# Fitting a minibinder to a SagB family dehydrogenase

How can a small helical protein settle onto a surface where aromatic rings lie among acidic side chains? The rings invite nonpolar cover, while carboxylates and exposed backbone need polar partners if they are to give up water. This is the problem posed by our target, a SagB family peptide dehydrogenase from Bacilli, or possibly one domain of it.

Target sequence: PTQQNFKLNAHSSGMLTEYLDKRRSQVHSPDKDAFIDLNVLSDLFWAAYGKNSQNKRVVPSAGALYPLEIYGIVFNDYENFKKGLYHYNPSTHALSLLDNGAHVFDISQYIMRYQNMEHPSIIFFITAVFSRATFKYDDRAYRYILLEAGAVAQNISLMATHYNLVSTSIGGTDDFKVEEMLKIDGNHESIVDCVFITKDREAVL

Starting binder: FDYRLQDELKALRFQIIVFFRRHGGDPEELDRLLRWARREFIAAENDEEKRRVVEESSQRFAALQAAAAR

A model of the two together, with the target as the first chain:
């Protein structure tokens, strides 16, 4: 094979470049008392699956079918709503409370223990409603769903970095227990990704 | 926990869903199969029992595929 290599220029400076440079998944010293401003919470949900100024979602979706649903556990209380498990509606940019019982916050029951992941400020769950995509794409729908979920997670990571937060994708979920907590059937709608947002005492930026 | 068996069952579930959609199967039969598999997997006390659920689910799916080929 050819061994000729063409070195590209060093990456430029700028906000997007800095966020890509500084984002990380590792939490070094979680702040158990973190409070995430409502505007930060709002931007994180918007970055996940919100609508932009052209009335399109912030992530691309095959066929514009948008098979994903975004759920989140919010660990802070706000003047207008309490901590709890919520569903995000991109069309209204709003959260709907699903459950705020104590079991919601006992994450060891449905997520593997990872070092320094005991004190998230937000946990995102990304699910897929399979029929939204399979009617057009059959087996290939699964590939498109996973690609879209990846775009959601990356948007969350960049927005988290913007606000000096750590975003960590968590693969060690007991999916069936998570799906029961979300009150979804787990068969026609099922979890595809989980993302923790943590305030680290060690600055990201 | 070992989520490999969980992943196997979820992958099979997706294949079953696509199969029923493509072949126009009875939605109630689909729901019964999927709910049975999920319930048995959750109830299983150990990995051997979970593996048995995955294997039985695979066998039931294979029977559906064979019947559709006729």
């Amino acid at each position: 094979p050819t061994q000729q290599n063409f070195k590209l220029n060093a990456h430029s400076s700028g906000m997007l470049t800095e966020y890509l440079d500084k984002r990380r998944s590792q939490v070094h010293s979680p702040d158990k008392d973190a409070f995430i401003d409502l505007n930060v919470l709002s931007d994180l949900f918007w970055a996940a699956y919100g609508k932009n100024s052209q009335n399109k979602r912030v992530v691309p979706s095959a066929g514009a079918l948008y098979p994903l649903e975004i759920y989140g556990i919010v660990f802070n209380d706000y003047e207008n709503f309490k901590k709890g498990l919520y569903h995000y509606n991109p069309s209204t940019h709003a959260l709907s409370l699903l459950d705020n019982g104590a079991h919601v916050f006992d994450i060891s029951q449905y997520i593997m223990r990872y070092q320094n992941m005991e004190h998230p400020s937000i946990i995102f769950f990304i699910t897929a409603v399979f029929s939204r995509a399979t009617f057009k794409y059959d087996d290939r729908a699964y590939r498109y769903i996973l690609l879209e979920a990846g775009a959601v997670a990356q948007n969350i990571s960049l927005m988290a970095t913007h606000y000096n937060l750590v975003s960590t994708s968590i693969g060690g979920t007991d999916d069936f227990k998570v799906e029961e907590m979300l009150k979804i059937d787990g068969n026609h709608e099922s979890i595809v990704d989980c993302v923790f947002i943590t305030k680290d005492r060690e600055a990201v930026l | 926990f070992d989520y490999r068996l969980q992943d196997e069952l979820k992958a099979l579930r997706f294949q079953i869903i696509v199969f029923f959609r493509r072949h126009g199967g009875d939605p109630e039969e689909l729901d019964r199969l999927l709910r049975w598999a999920r319930r048995e997997f959750i109830a299983a006390e150990n990995d051997e029992e979970k593996r048995r659920v995955v294997e039985e689910s695979s066998q039931r799916f294979a029977a559906l595929q064979a019947a559709a080929a006729r």

The 70-residue binder meets the target mainly through its first two helices. Every structure here is a model, and each reported effect on binding comes from a computed interface score rather than an experiment. We compare each variant with the parent sequence, the best design so far. Substitutions always belong to the binder.

## 1. R13K+R22Y+R38S

What happens when R13K+R22Y+R38S replaces three arginines in helices 1 and 2?

Result: The variant scores far below the parent sequence and is dropped. In the parent, binder R13 hydrogen-bonds to target S190 and the G186 backbone, R22 rests against target D138, and R38 bonds to target E179 and the F176 backbone. Losing several guanidinium groups near an acidic surface may be costly, but the variant has no reliable pose to inspect.

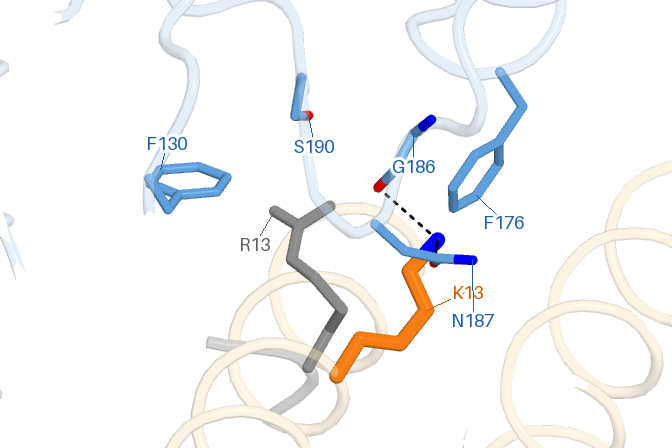
R13K is shown near target F130, F176, G186, N187 and S190, with the old side chain gray, the new one orange and target residues blue. Dashes in these pictures mark polar contacts in a single prediction; a bond that most other predictions lack is treated as absent in the text.

## 2. I17L

Does it matter if I17L moves a single methyl group in helix 1?

Result: This variant scores far above the parent sequence and takes its place. Isoleucine only grazes target F130, N187 and H188, whereas leucine packs against F130. Elsewhere, binder Q6 meets target F176, R13 bonds to the target N187 backbone, and R38 touches target G186. Leucine branches farther from the backbone and suits helices well, which plausibly seats the whole interface better.

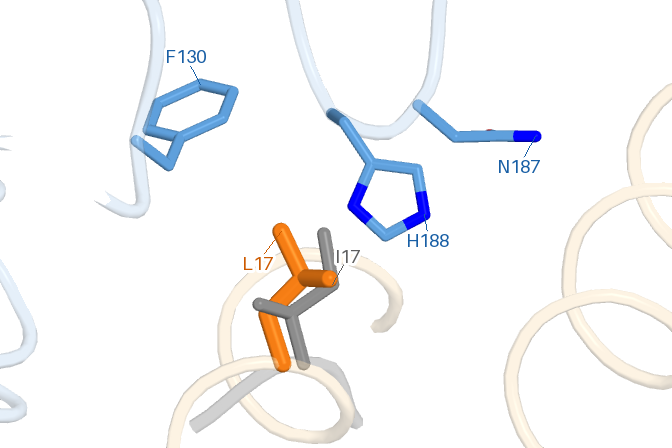
I17L is shown with target F130, N187 and H188.

## 3. R22K

How does R22K, exchanging one positive side chain for another in helix 1, compare?

Result: It scores level with the parent sequence, which stays. Binder R22 now has a salt bridge to target D138, and lysine keeps the packing without the bridge. That charge pair seems to add little.

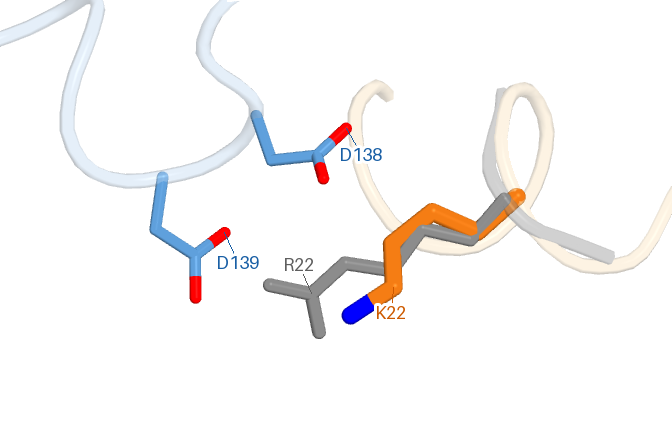
R22K is shown beside target D138 and D139.

## 4. F1V+Y3L+R21E

What comes of F1V+Y3L+R21E, which removes two N-terminal rings and reverses a charge late in helix 1?

Result: The variant scores above the parent sequence, and all three substitutions carry forward. Binder F1 touches target M112, G172, T173 and D174, while valine touches only D174. Binder L3 adds target M112 to the G172 contact that tyrosine makes. Binder E21 still packs against target T134 and F135 but lacks arginine's bond to the F135 backbone. These contacts do not explain the gain, and no one substitution can claim it.

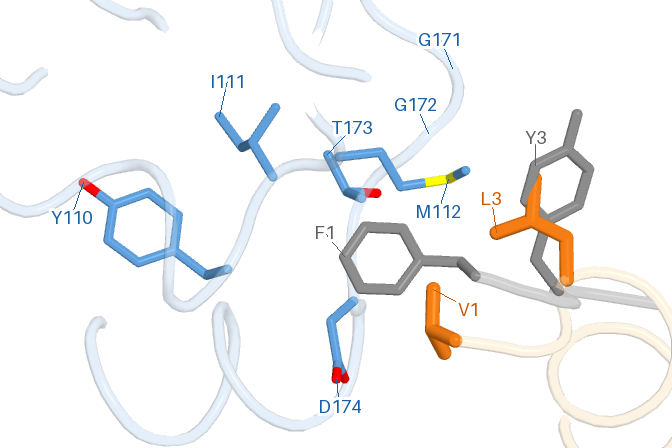
F1V and Y3L are shown near target M112, G172, T173 and D174.

## 5. A11L+H23N+R35N

What about A11L+H23N+R35N, with a larger nonpolar side chain in helix 1 and an asparagine in each of the first two helices?

Result: Scoring above the parent sequence, this variant becomes the new parent. Binder L11 reaches target Y142, where alanine has no lasting contact. N35 hydrogen-bonds to target N187, which arginine only brushes, and position 23 stays clear of the target either way. Binder R13 also gains a bond to target N187, although K10 loses its salt bridge to target E179. Covering a ring and pairing two amides could both help, but their effects are not separated.

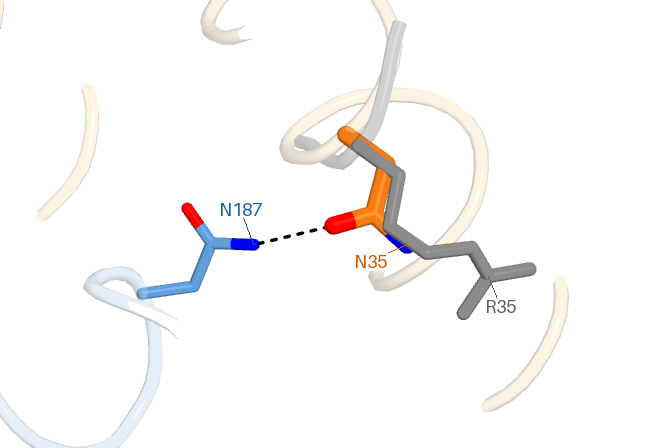
R35N is shown with target N187.

## 6. E49Q

What does E49Q do by removing a negative charge from helix 3?

Result: The variant scores about the same as the parent sequence and is not kept. Neither side chain holds a contact with the target, so the charge here probably matters little to the interface.

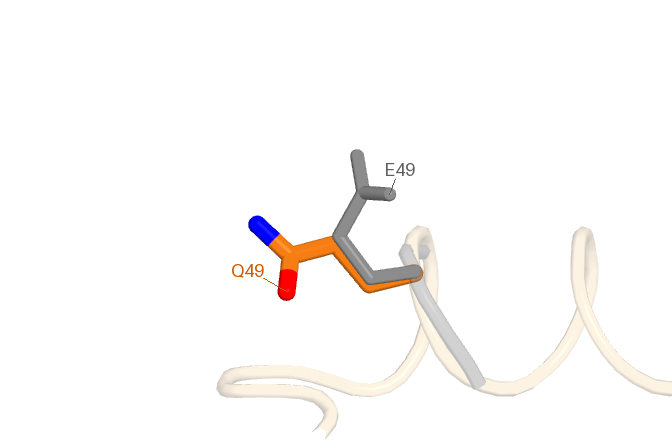
E49Q is shown with no target residue close enough to draw.

## 7. L9E+L17I+R38K

How does the binder fare with L9E+L17I+R38K, which adds an acid, restores isoleucine and shortens a basic side chain?

Result: It scores below the parent sequence, so we set it aside. Binder E9 still lies against target F176, putting a charged side chain where leucine covers the ring. I17 retains target H188 but loses F130, consistent with variant 2. K38 gives up arginine's bonds to target E179 and the F176 backbone, and bonds to the target D185 backbone instead. Any of the three could contribute.

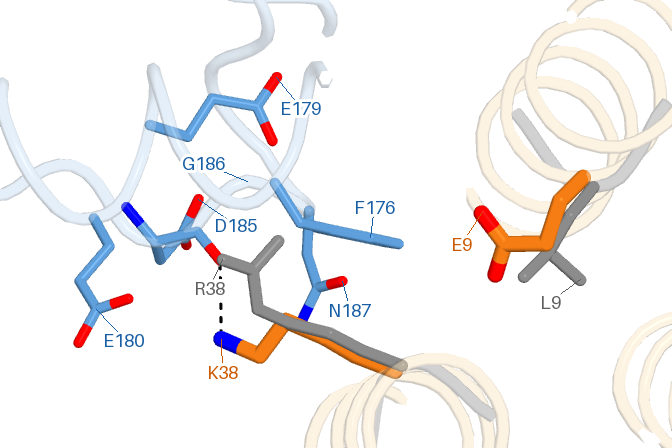
R38K and L9E are shown near target F176, E179, D185 and G186.

## 8. R13M+R38V+F41Y

What follows when R13M+R38V+F41Y makes two arginine positions nonpolar and adds a hydroxyl to a helix 2 ring?

Result: The variant scores far below the parent sequence, which is retained. All three positions still touch target F176, but methionine cannot reproduce R13's bonds to target N187 and the G186 backbone, nor valine R38's bonds to target E179 and the F176 backbone. Binder K10 also loses target D175 and I191 while regaining E179. Packing alone appears to be a poor replacement for this polar network.

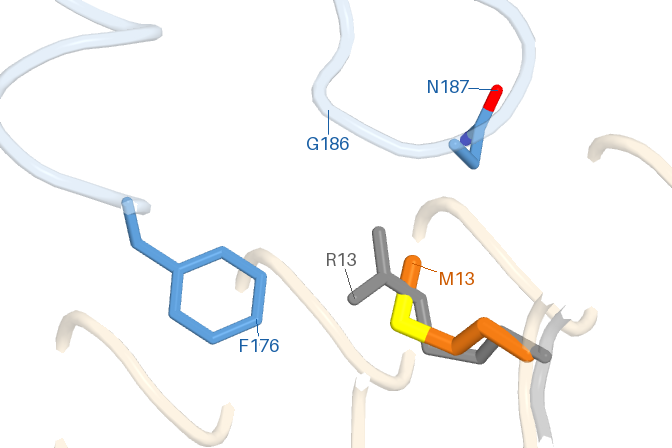
R13M is shown with target F176, G186 and N187.

## 9. Q59R

What is the effect of Q59R, an extra positive charge in helix 3?

Result: It scores on a par with the parent sequence and is left behind. Position 59 makes no steady target contact with either residue. The salt bridge from binder R38 to target E179 disappears in this model, which cautions us against making that one bridge the explanation for other results.

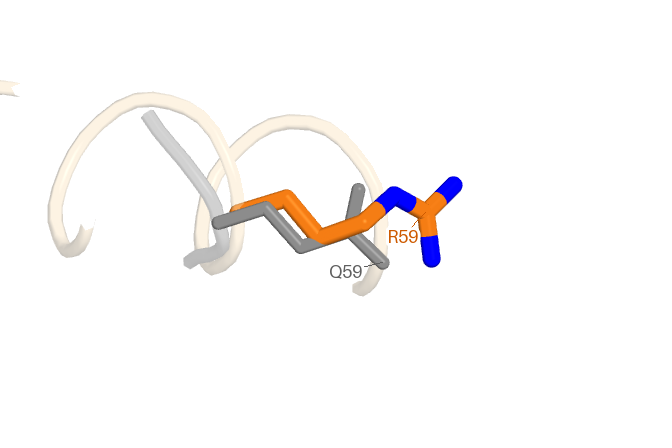
Q59R is shown with no target residue within drawing range.

## 10. R70Q

And R70Q, which neutralizes the C-terminal side chain?

Result: The score is essentially unchanged, and the parent sequence stands. Neither arginine nor glutamine engages the target from this terminal loop, so a neutral outcome is understandable.

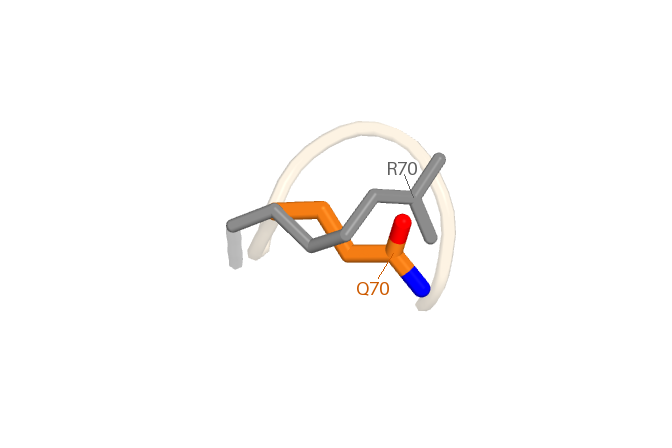
R70Q is shown with no target residue nearby to draw.

## 11. K10L+L17K+R22F

What if K10L+L17K+R22F rearranges the charged and nonpolar positions along helix 1?

Result: This variant scores far below the parent sequence and is discarded. In the parent, binder K10 forms a salt bridge with target D175 and hydrogen-bonds to target S190 and the I191 backbone, none of which a leucine side chain can do. L17K introduces charge where leucine meets target F130, and R22F puts a ring where arginine meets target D138. No dependable pose emerges, so these mismatches remain inferences.

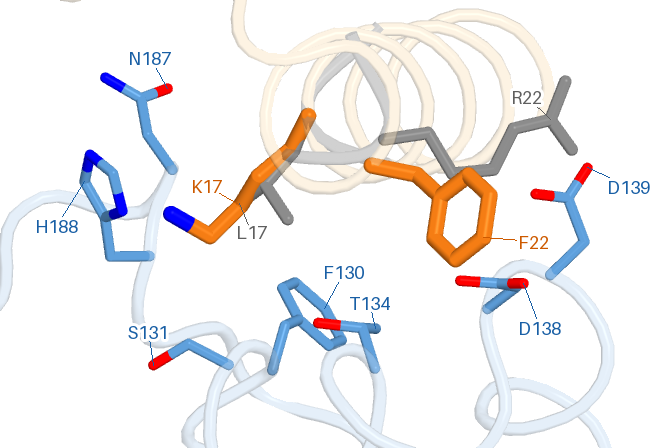
R22F and L17K are overlaid on the parent's pose near target F130, T134, D138 and H188.

## 12. R13E+L17F+V18I

How does helix 1 respond to R13E+L17F+V18I, a charge reversal with two larger nonpolar side chains?

Result: The variant scores far below the parent sequence, and none of its substitutions is kept. Glutamate cannot donate a hydrogen bond to the target G186 backbone as binder R13 does. The bulkier residues might crowd target F130 and H188 at position 17, and target T134, D138 and D139 at position 18. The model cannot place this variant with confidence, leaving the cause open.

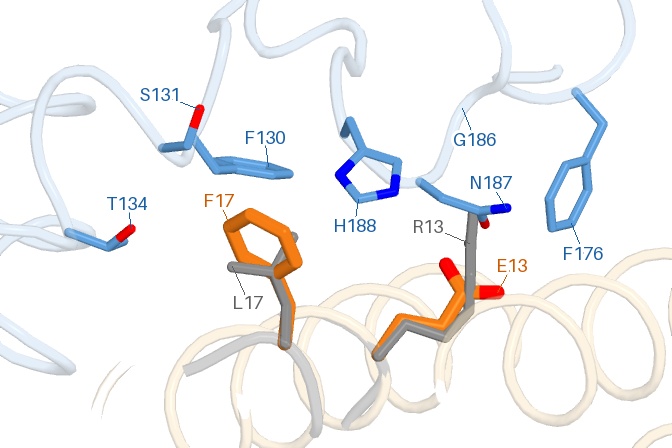
L17F and R13E are overlaid on the parent's pose near target F130, F176, G186, N187 and H188.

## 13. L3I+L11M+R38F

What should we expect from L3I+L11M+R38F, two conservative exchanges plus a ring in helix 2?

Result: Together they score far below the parent sequence, which remains. Binder I3 keeps target M112 but loses G172, and M11 still covers target Y142. F38 packs against target F176 without arginine's backbone hydrogen bond or its salt bridge to target E179. This is the largest chemical change and a likely contributor, though it is not tested alone.

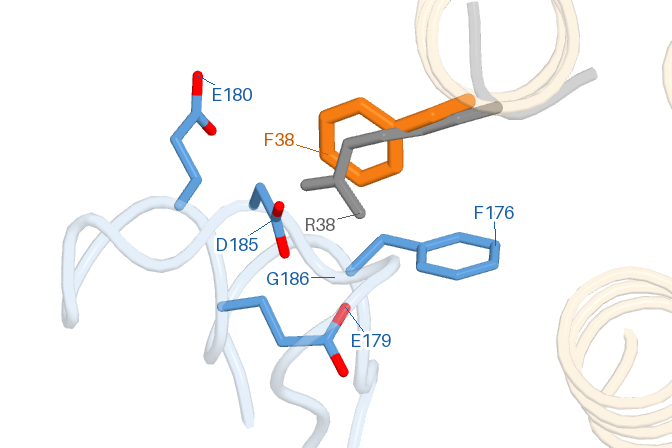
R38F is shown with target F176, E179, D185 and G186.

## 14. D31Q+R38Y+I42Y

Where does D31Q+R38Y+I42Y land, with an amide and two tyrosines in helix 2?

Result: It scores far below the parent sequence and is not adopted. Binder D31 hydrogen-bonds to target H188, which glutamine barely reaches. Y42 adds target K177 to isoleucine's F176 contact. Y38 packs against target F176 and G186 and hydrogen-bonds to E179, yet lacks arginine's charge and its bond to the F176 backbone. Every replacement of R38 with a modelled pose loses that backbone bond, suggesting that it matters.

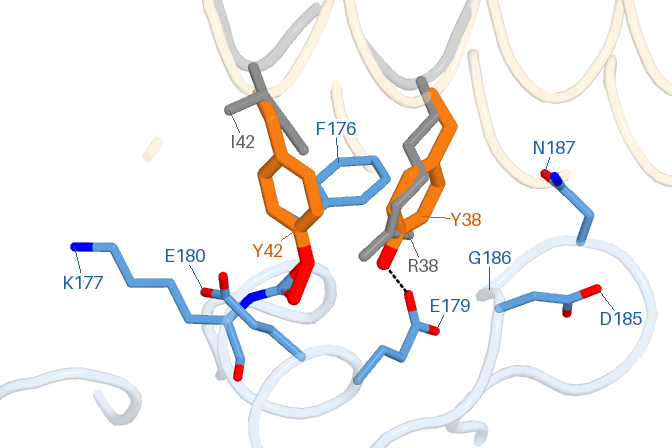
R38Y and I42Y are shown near target F176, K177, E179 and G186.

## 15. F14E

What does F14E do by trading a ring for a carboxylate in the middle of helix 1?

Result: On its own, this substitution scores far below the parent sequence, so phenylalanine stays. Binder F14 packs among target F130, T134, D139 and Y142. Glutamate keeps only Y142, with a hydrogen bond involving backbone, and binder L11 loses its own contact with that ring. The likely cost is lost nonpolar packing, compounded by a negative charge near target D139.

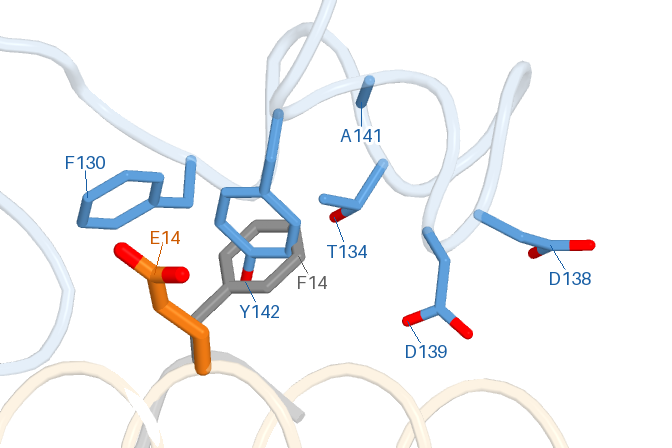
F14E is shown with target F130, T134, D139 and Y142.

## What this target wants

The best design comes from variant 5. It carries F1V+Y3L+A11L+I17L+R21E+H23N+R35N, scores far above the start and has a confidently predicted interface.

Final binder: VDLRLQDELKLLRFQILVFFERNGGDPEELDRLLNWARREFIAAENDEEKRRVVEESSQRFAALQAAAAR

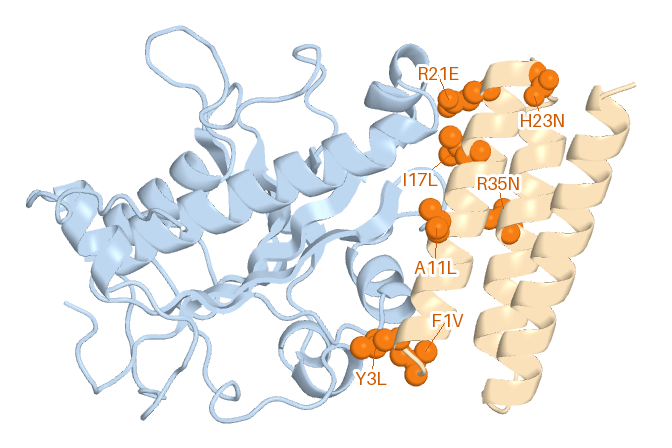
The final complex is shown with the target pale blue, the binder pale orange and side chains that differ from the start as orange spheres.

The predictions favor nonpolar cover for the target's rings. Single substitutions give the firmest support: phenylalanine over glutamate at binder position 14, between target F130 and Y142, and leucine over isoleucine at 17, against F130. In the final model, binder L11 also covers target Y142, L3 meets target M112, and L9, F41 and I42 surround target F176.

Around this packing, the predictions favor long, positive hydrogen-bond donors: binder K10 for target D175, S190 and I191, R13 for target G186 and N187, and R38 for target E179 and the F176 backbone. That evidence comes only from combined substitutions. Binder Q6, D31 and N35 add polar links to target D175, H188 and N187, respectively.

The tested changes at binder positions 49, 59 and 70 make little difference, as does lysine at 22. For predicted binding, avoid putting charge on the ring-facing positions, especially 14, and avoid trading the donors at 10, 13 and 38 for side chains that only pack.